# Editing a helical minibinder against a Pedobacter response regulator

The target is a response regulator transcription factor from Pedobacter, possibly one domain of it.

Target sequence: MLTCLAIDDDSSALELLTDYIAEQPELKLSKTFTNPLIALAAIEGLKNPVDIIFLDIEMPEMNGLELAKLIRHKTKRLVFTTGYASYALSSYEVNADDYLLKPISLTKFTQSLTKLSLKESQSMPQESQEYLLVKGTEHRNQLIKLKIEDLIFVEAQEKSTKILVNQEAFMSNSRFHEVMELLAETDLFVQVHRSFLVAKDQIKVLERSHIILYNGKTIKIGRMYAHVYAKLLKRN

Starting binder: NSEEDEEEDLEAIRSFLFWNLFRARGKRRQIRRLLRRGGGSEEALEEARRIAIAFIAELLEEAIEFAEGLIEILLERAAQ

This is the structural model for those sequences.
């Protein structure tokens, strides 16, 4: 039985996590907090560390990254939740074990738990924290770390690449073919157009001339990419 | 205009080749890991063979369809 805490100023987010944790027989949600200062005081009073803390980054009175620094030693595992991938990727100081991009699906939640169990187990499957490192645009040597499972599509720009992650579009100074190389082994993406690489699991509607993604975007299937239609049908 | 069309075709060909080159490199790495884990066993060799043959068949099918699409485009332009 693993003890969990959850900290998020949004009570709806806490309800979602509560429901997901309740579906996990090995987890027990000990307490939730909507106020980071109250959470800090309670956690500092713990005699023993808890097993997992789920911590929102975007909170009004205290940034979750700041709170994480103060409580890291009070938990075995730390999982961030955030609405924006850019905020999660800008902080490496806290040694977090994972992050979950809102809205959190049960599938992504369960996958995160599997990763955490594998870190505690001696039997190692070959998964699963696959990250894409791309050049940022703000500084010459800036690298941005993106979870591959959160990527929706990659679009070629002149000498750069547009990368769509759930709620944000990133511009990267990495060239499109450099991003293709990083993603090719994953077998998670399909090229539908000379300029578009798309996550297969994000395709809602497949037509002969285009695809429609779950986010509502329509992407044309290039005239020379007709094989994509047949390939995606075979996945049944 | 024919110069724009030619450049678009070359970009599509180049992009298709890069993607499939990278897929092939990734598949080679997957097979190497499988063989290493299998320690030279007959089972690992047969699995690696199945993976390689299936991947090559997939690439050939996709390349043929890509080429057919390109040929169709070129024929349409020649008829104008």
């Amino acid at each position: 039985m693993l003890t969990c805490l959850a900290i998020d100023d949004d009570s709806s987010a806490l309800e979602l996590l509560t429901d997901y944790i309740a579906e996990q027989p090995e987890l027990k949600l000990s307490k939730t907090f909507t106020n980071p200062l109250i959470a800090l005081a309670a956690i500092e009073g713990l005699k023993n560390p808890v097993d997992i803390i789920f911590l929102d980054i975007e909170m009004p009175e205290m940034n979750g990254l700041e709170l994480a620094k103060l409580i890291r030693h009070k938990t075995k595992r730390l999982v961030f939740t955030t609405g924006y991938a850019s905020y999660a990727l800008s902080s490496y100081e806290v040694n977090a074990d994972d992050y979950l991009l809102k809205p959190i699906s049960l599938t992504k939640f369960t996958q995160s738990l599997t990763k955490l169990s594998l870190k505690e187990s001696q039997s190692m499957p070959q998964e699963s924290q696959e990250y894409l490192l791309v050049k940022g645009t703000e500084h010459r040597n800036q690298l941005i770390k993106l979870k591959i499972e959160d990527l929706i599509f990659v679009e070629a720009q002149e000498k750069s690449t547009k990368i769509l992650v759930n709620q944000e579009a990133f511009m990267s100074n990495s060239r499109f073919h450099e991003v293709m190389e990083l993603l090719a082994e994953t077998d998670l993406f399909v090229q539908v157009h000379r300029s578009f690489l798309v996550a297969k699991d994000q395709i809602k509607v497949l037509e002969r001339s285009h695809i429609i993604l779950y986010n509502g975007k329509t992407i044309k299937i290039g005239r020379m990419y007709a094989h994509v239609y047949a390939k995606l049908l075979k996945r049944n | 205009n024919s110069e724009e069309d030619e450049e678009e075709d070359l970009e599509a060909i180049r992009s298709f080749l890069f993607w499939n080159l990278f897929r092939a490199r990734g598949k080679r790495r997957q097979i190497r890991r499988l063989l290493r884990r299998g320690g030279g066993s007959e089972e690992a060799l047969e699995e690696a063979r199945r993976i390689a043959i299936a991947f090559i068949a997939e690439l050939l099918e996709e390349a043929i369809e890509f080429a057919e699409g390109l040929i169709e485009i070129l024929l349409e332009r020649a008829a104008q």

All structures and outcomes here are computed rather than measured, with each effect judged from a predicted interface.

## The first helix along the target's helical face

Trial 1 changes binder Arg23 to Asn and Arg33 to Phe, and the design ranks far worse than the start. Both sit on the first helix, where Arg23 lies near the like-charged target Lys231 and Arg33 forms a salt bridge with target Glu185. Phenylalanine cannot keep that bridge, which may matter, but the variant has no reliable pose to inspect.

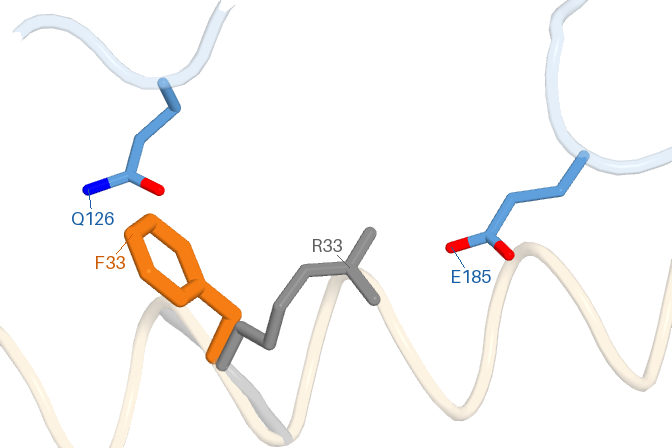
Arg33 to Phe near target Gln126 and Glu185, overlaid on the earlier pose, with the old side chain gray, the new one orange and target residues blue. Each close-up shows one of several predicted models, with close polar atoms joined by dashes; only those that persist from model to model count as bonds in the text.

In trial 2, Ala12 goes to Asn and Phe22 to Ala, and the modelled interaction gets stronger. Asn12 still lies against target Arg194 and Met224, though the backbone hydrogen bond to Tyr225 is lost. Phe22 covers target His177, Met180 and Glu181, whereas alanine reaches only Glu181. Fewer contacts hardly explain a gain, and neither edit can be credited alone. Both carry forward into the current lead.

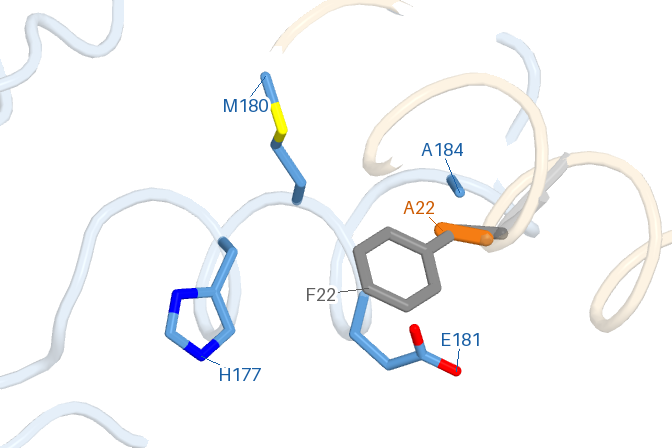
Phe22 to Ala beside target His177, Met180, Glu181 and Ala184.

## The second helix and the target's basic residues

Trial 3 combines Glu62 to Lys with Leu70 to Phe, both on the second helix, and ranks worse than the current lead. Glu62 rests on target His227 and pairs with Lys231; lysine replaces that attraction with a like charge, the likely cost. Phe70 meets target Met224 just as leucine does. Binder Arg23 trades its proximity to Lys231 for a salt bridge with target Asp187, evidently without making up the loss.

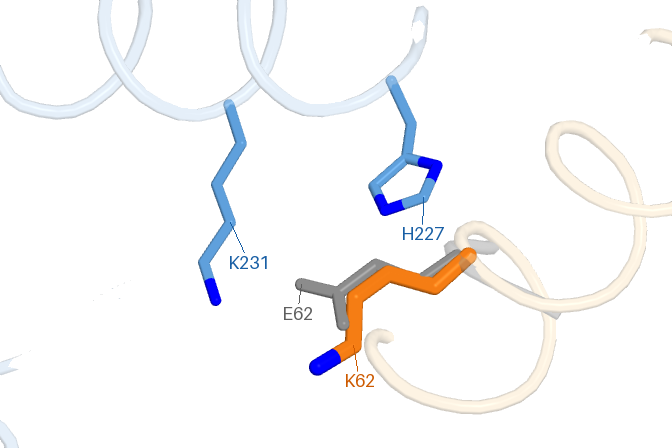
Glu62 to Lys beside target His227 and Lys231.

With Arg29 to Ser and Phe66 to Arg, trial 4 makes the modelled interaction much weaker. Serine gives up the first helix's Arg29 bridge to target Glu185. Phe66 lies against target Met224 and Tyr225, while arginine only grazes His227, plausibly because a charged group suits that nonpolar contact poorly. The bridges from binder Arg25 to target Glu181 and from binder Glu76 to target Arg223 also go.

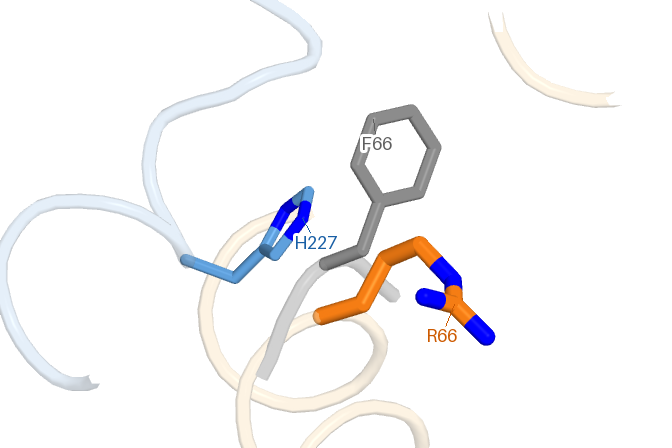
Phe66 to Arg near target His227, with the old binder overlaid on the new pose.

Trial 5, Glu62 to Arg and Ile73 to Pro, ranks far worse. Arg62 hydrogen-bonds to target His227 but puts positive charge beside Lys231. Ile73 sits against target Arg223 and Met224, whereas proline scarcely reaches Arg223. Lacking a backbone NH, it may also distort the second helix, which would fit the loss of binder Glu76's salt bridge.

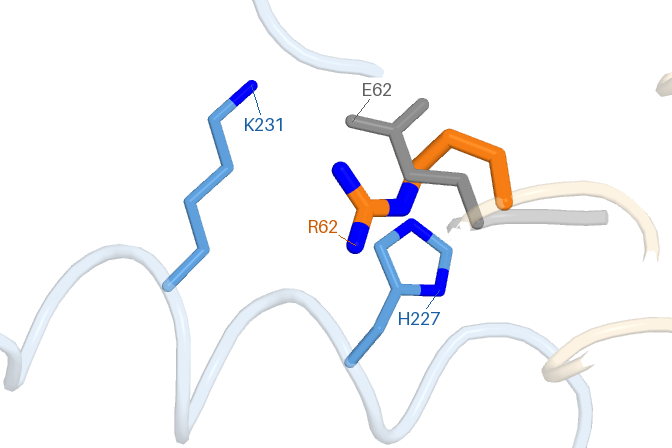
Glu62 to Arg beside target His227 and Lys231.

Arg23 becomes His and Glu62 becomes Asn in trial 6, and the modelled interaction weakens greatly. His23 settles against target Ala184, removing the like-charge pairing with Lys231. Asn62, shorter and neutral, merely brushes target His227 and Lys231. This suggests that avoiding repulsion is not enough and the acid itself is useful.

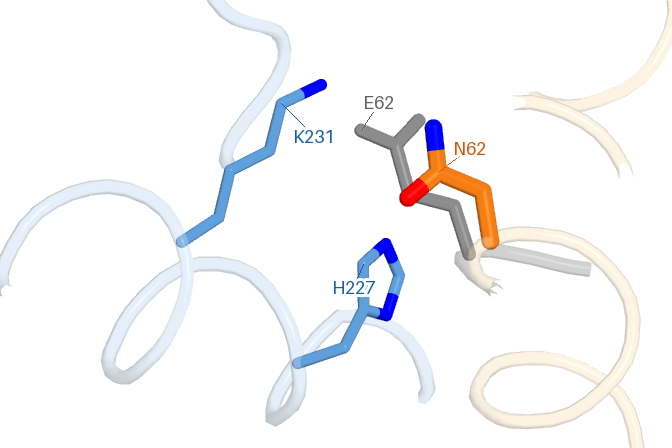
Glu62 to Asn beside target His227 and Lys231.

Trial 7 takes Glu58 to Thr and Glu62 to His, and the result ranks worse. Both glutamates form salt bridges with target Lys231. Thr58 makes no lasting contact, while His62 lies against the lysine and hydrogen-bonds to it, probably a poor substitute for two charge pairs.

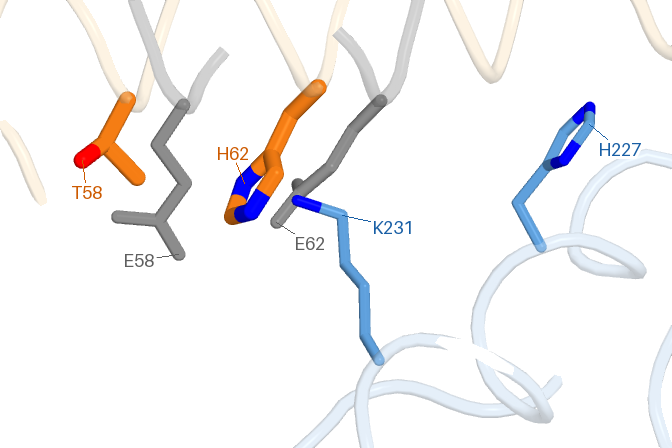
Glu62 to His and Glu58 to Thr near target His227 and Lys231.

For trial 8, Asp9 changes to Glu and Glu76 to Asn, giving a much weaker modelled interaction. Either acid at position 9, early in the first helix, only skims target Met224. Asn76 loses the bridge to target Arg223, and the binder shifts. Glu76 may therefore help anchor the far end of the second helix.

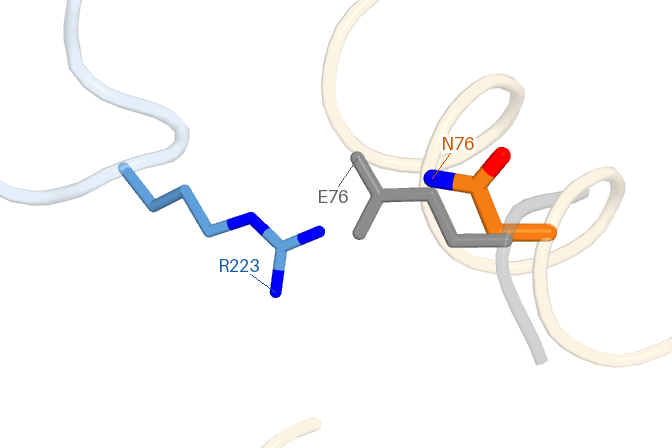
Glu76 to Asn near target Arg223, with the old binder overlaid on the new pose.

## The middle of the first helix

Trial 9 pairs Ala22 to Arg with Arg23 to His and ranks far worse. In the current lead, Ala22 touches target Glu181 and Arg23 lies near Lys231. An arginine might be expected to pair with Glu181, but no dependable pose emerges, so the contacts cannot explain the drop.

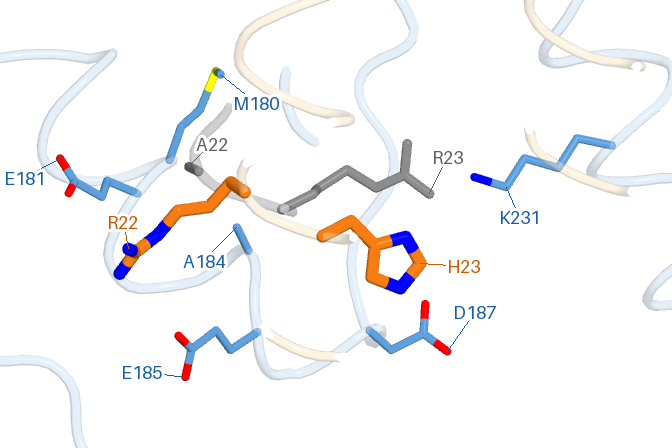
Ala22 to Arg and Arg23 to His among target Met180, Glu181, Ala184, Glu185, Asp187 and Lys231.

The modelled interaction gets weaker in trial 10, with Arg23 to Gln and Gly26 to Tyr. Gln23 sheds the like charge near target Lys231 and just reaches Ala184. Where glycine hardly meets target Glu185, tyrosine covers Ala184 and Glu185 and hydrogen-bonds to the latter's backbone. However, binder Arg33 loses its bridge to Glu185, so the bulky ring may displace a more useful contact.

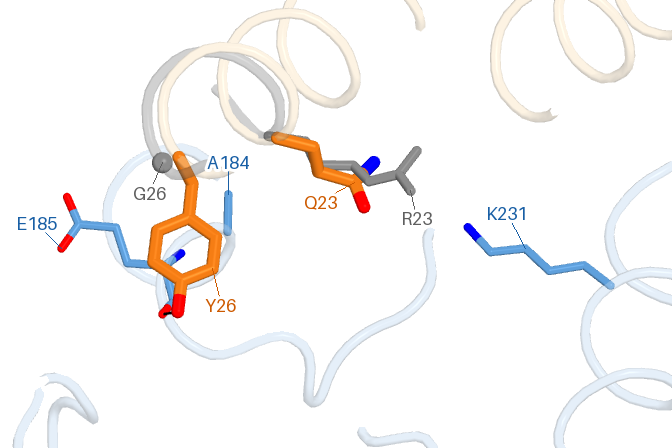
Gly26 to Tyr and Arg23 to Gln near target Ala184, Glu185 and Lys231.

Trial 11 makes two conservative edits, Ser15 to Thr and Glu65 to Asp, and ranks worse. Ser15 hydrogen-bonds to target Gln191 and the backbone of Arg194. Threonine keeps Gln191 but exchanges Arg194 for His177 and a hydrogen bond to Tyr225; perhaps its extra methyl group upsets a close fit. On the second helix, Asp65 keeps the contact with target His227. Binder Arg25 also loses its bridge to target Glu181.

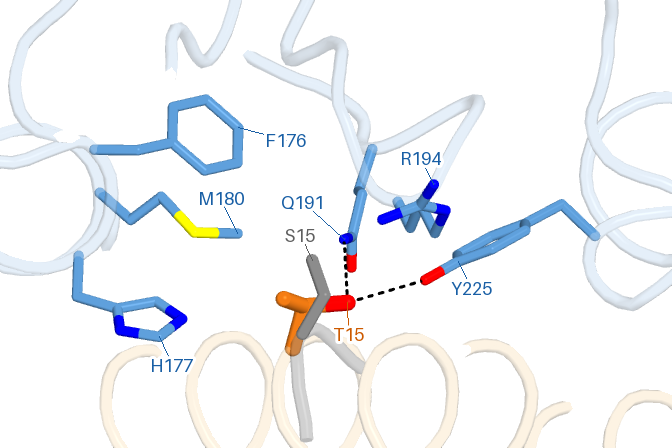
Ser15 to Thr among target Phe176, His177, Met180, Gln191, Arg194 and Tyr225.

Changing Trp19 to Asp and Ala22 to Arg in trial 12 leaves the design ranking far worse. Trp19 nestles among target Met180, Leu183, Ala184, Phe189, Gln191 and Leu197, a largely hydrophobic site ill suited to a small acid. No trustworthy pose remains. Losing the indole is a plausible cause, but Arg22, replacing the alanine against target Glu181, also appears in the poseless trial 9.

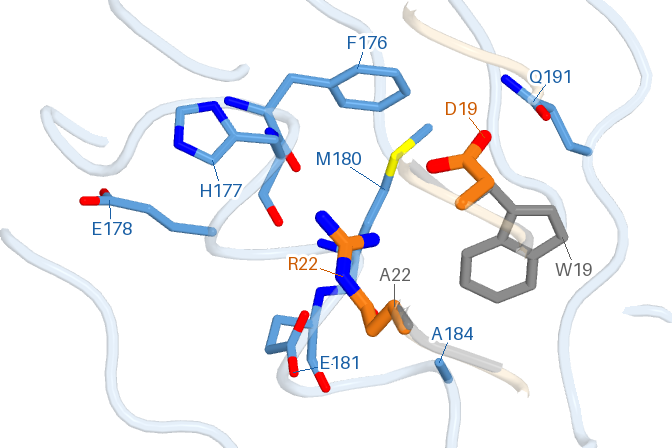
Trp19 to Asp and Ala22 to Arg, overlaid on the earlier pose, with target Phe176, His177, Glu178, Met180, Glu181, Ala184 and Gln191.

## Both helices, around target Tyr225 and Ala184

Trial 13 introduces Phe16 to Asn and Glu58 to Ala, and the modelled interaction becomes far weaker. Both residues at position 16 touch target Gln191, Tyr225 and His227 only lightly, and Ala58 drops a bridge to Lys231. Nearby, binder Trp19 loses target Leu183 and binder Phe66 loses target Tyr225, hinting that Phe16 supports its aromatic neighbours.

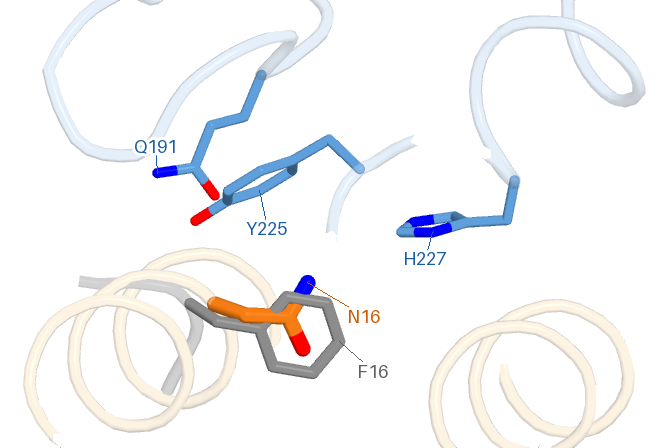
Phe16 to Asn near target Gln191, Tyr225 and His227.

In trial 14, Glu65 turns to Gly and Gly69 to Ala, and the design ranks better. Gly65 gives up most of the contact with target His227. One turn along the second helix, Ala69 presses a methyl group against target Met224, which glycine scarcely reaches. Binder Asn12 regains the backbone hydrogen bond to target Tyr225, and Phe16 now rests on that tyrosine. The helices may be seating more closely, though the edits' shares cannot be separated. Both join the current lead.

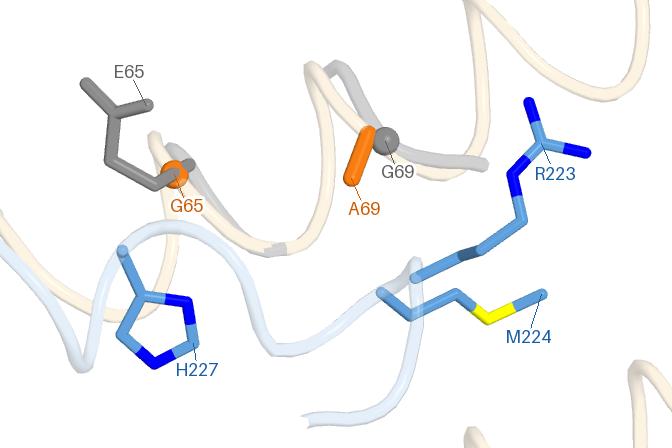
Gly69 to Ala and Glu65 to Gly near target Arg223, Met224 and His227.

Trial 15, Glu6 to Asp with Gly26 to Ala, leaves the ranking essentially unchanged, and neither edit is kept. Position 6, near the binder's N-terminus, holds no lasting target contact either way. Ala26 adds contact with target Ala184 and Glu185, apparently to little benefit.

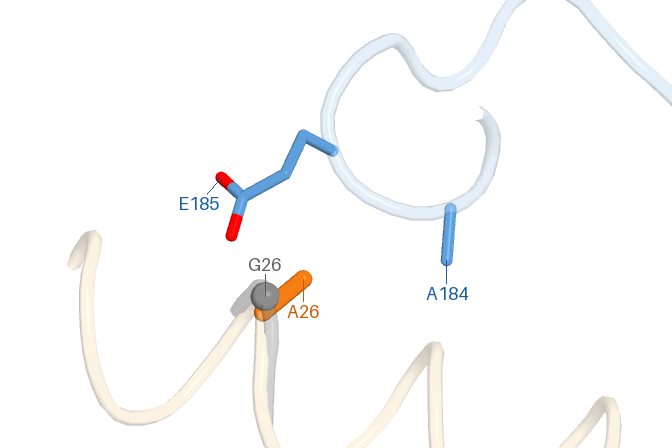
Gly26 to Ala beside target Ala184 and Glu185.

Phe16 goes to Leu and Ala22 to Lys in trial 16, and the modelled interaction gets much weaker. Leu16 keeps target Tyr225 and adds Met224, while Lys22 adds a salt bridge to its contact with target Glu181. Yet the binder loses Asp9's contact with Met224, Asn12's backbone bond to Tyr225 and Arg33's bridge to Glu185. The local gains seem to cost the wider fit.

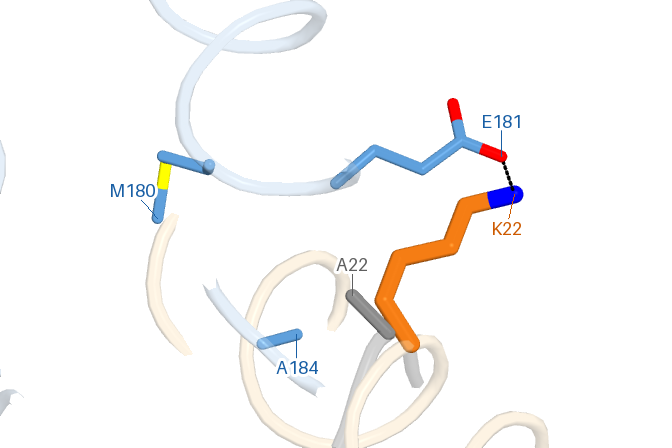
Ala22 to Lys beside target Met180, Glu181 and Ala184.

## The whole interface

The best design is that of trial 14, carrying Ala12 to Asn, Phe22 to Ala, Glu65 to Gly and Gly69 to Ala. It ranks far better than the start, and its interface is predicted with confidence.

Final binder: NSEEDEEEDLENIRSFLFWNLARARGKRRQIRRLLRRGGGSEEALEEARRIAIAFIAELLEEAIGFAEALIEILLERAAQ

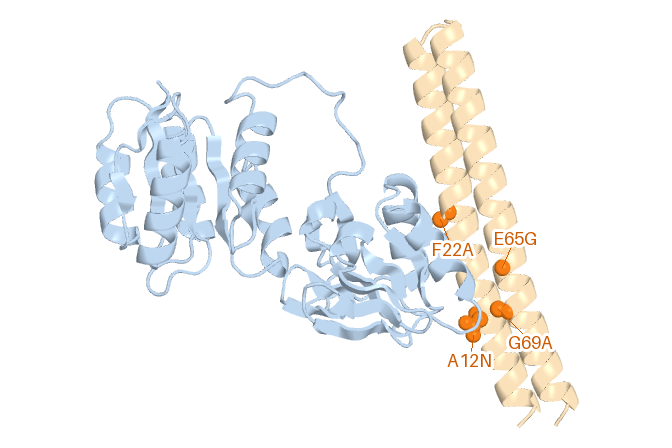
The final complex, with the target pale blue, the binder pale orange and side chains that differ from the start as orange spheres.

Since every trial pairs two edits, preferences at single positions are inferences. The predictions favor a nonpolar centre: binder Trp19 in the target's hydrophobic site, Phe16 and Phe66 against target Tyr225, and Ala69, Leu70 and Ile73 around target Met224. Beside these, binder Asn12 and a small hydroxyl at Ser15 meet the target's Tyr225, Arg194 and Gln191.

Around that centre, they favor complementary charges. Binder glutamates at 11, 58, 61, 62 and 76 face target Arg194, Lys231, Lys234 and Arg223, while binder Arg29 and Arg33 face target Glu185. Arg23 is worth keeping despite its like-charged neighbour, as every variant replacing it ranks worse.

The predictions favor small residues at binder positions 22 and 26, and glycine at 65 together with alanine at 69. They argue against long basic side chains at 22, losing the acids at 58, 62 or 76, charge at 19 or 66, proline at 73, and new contacts that displace established ones.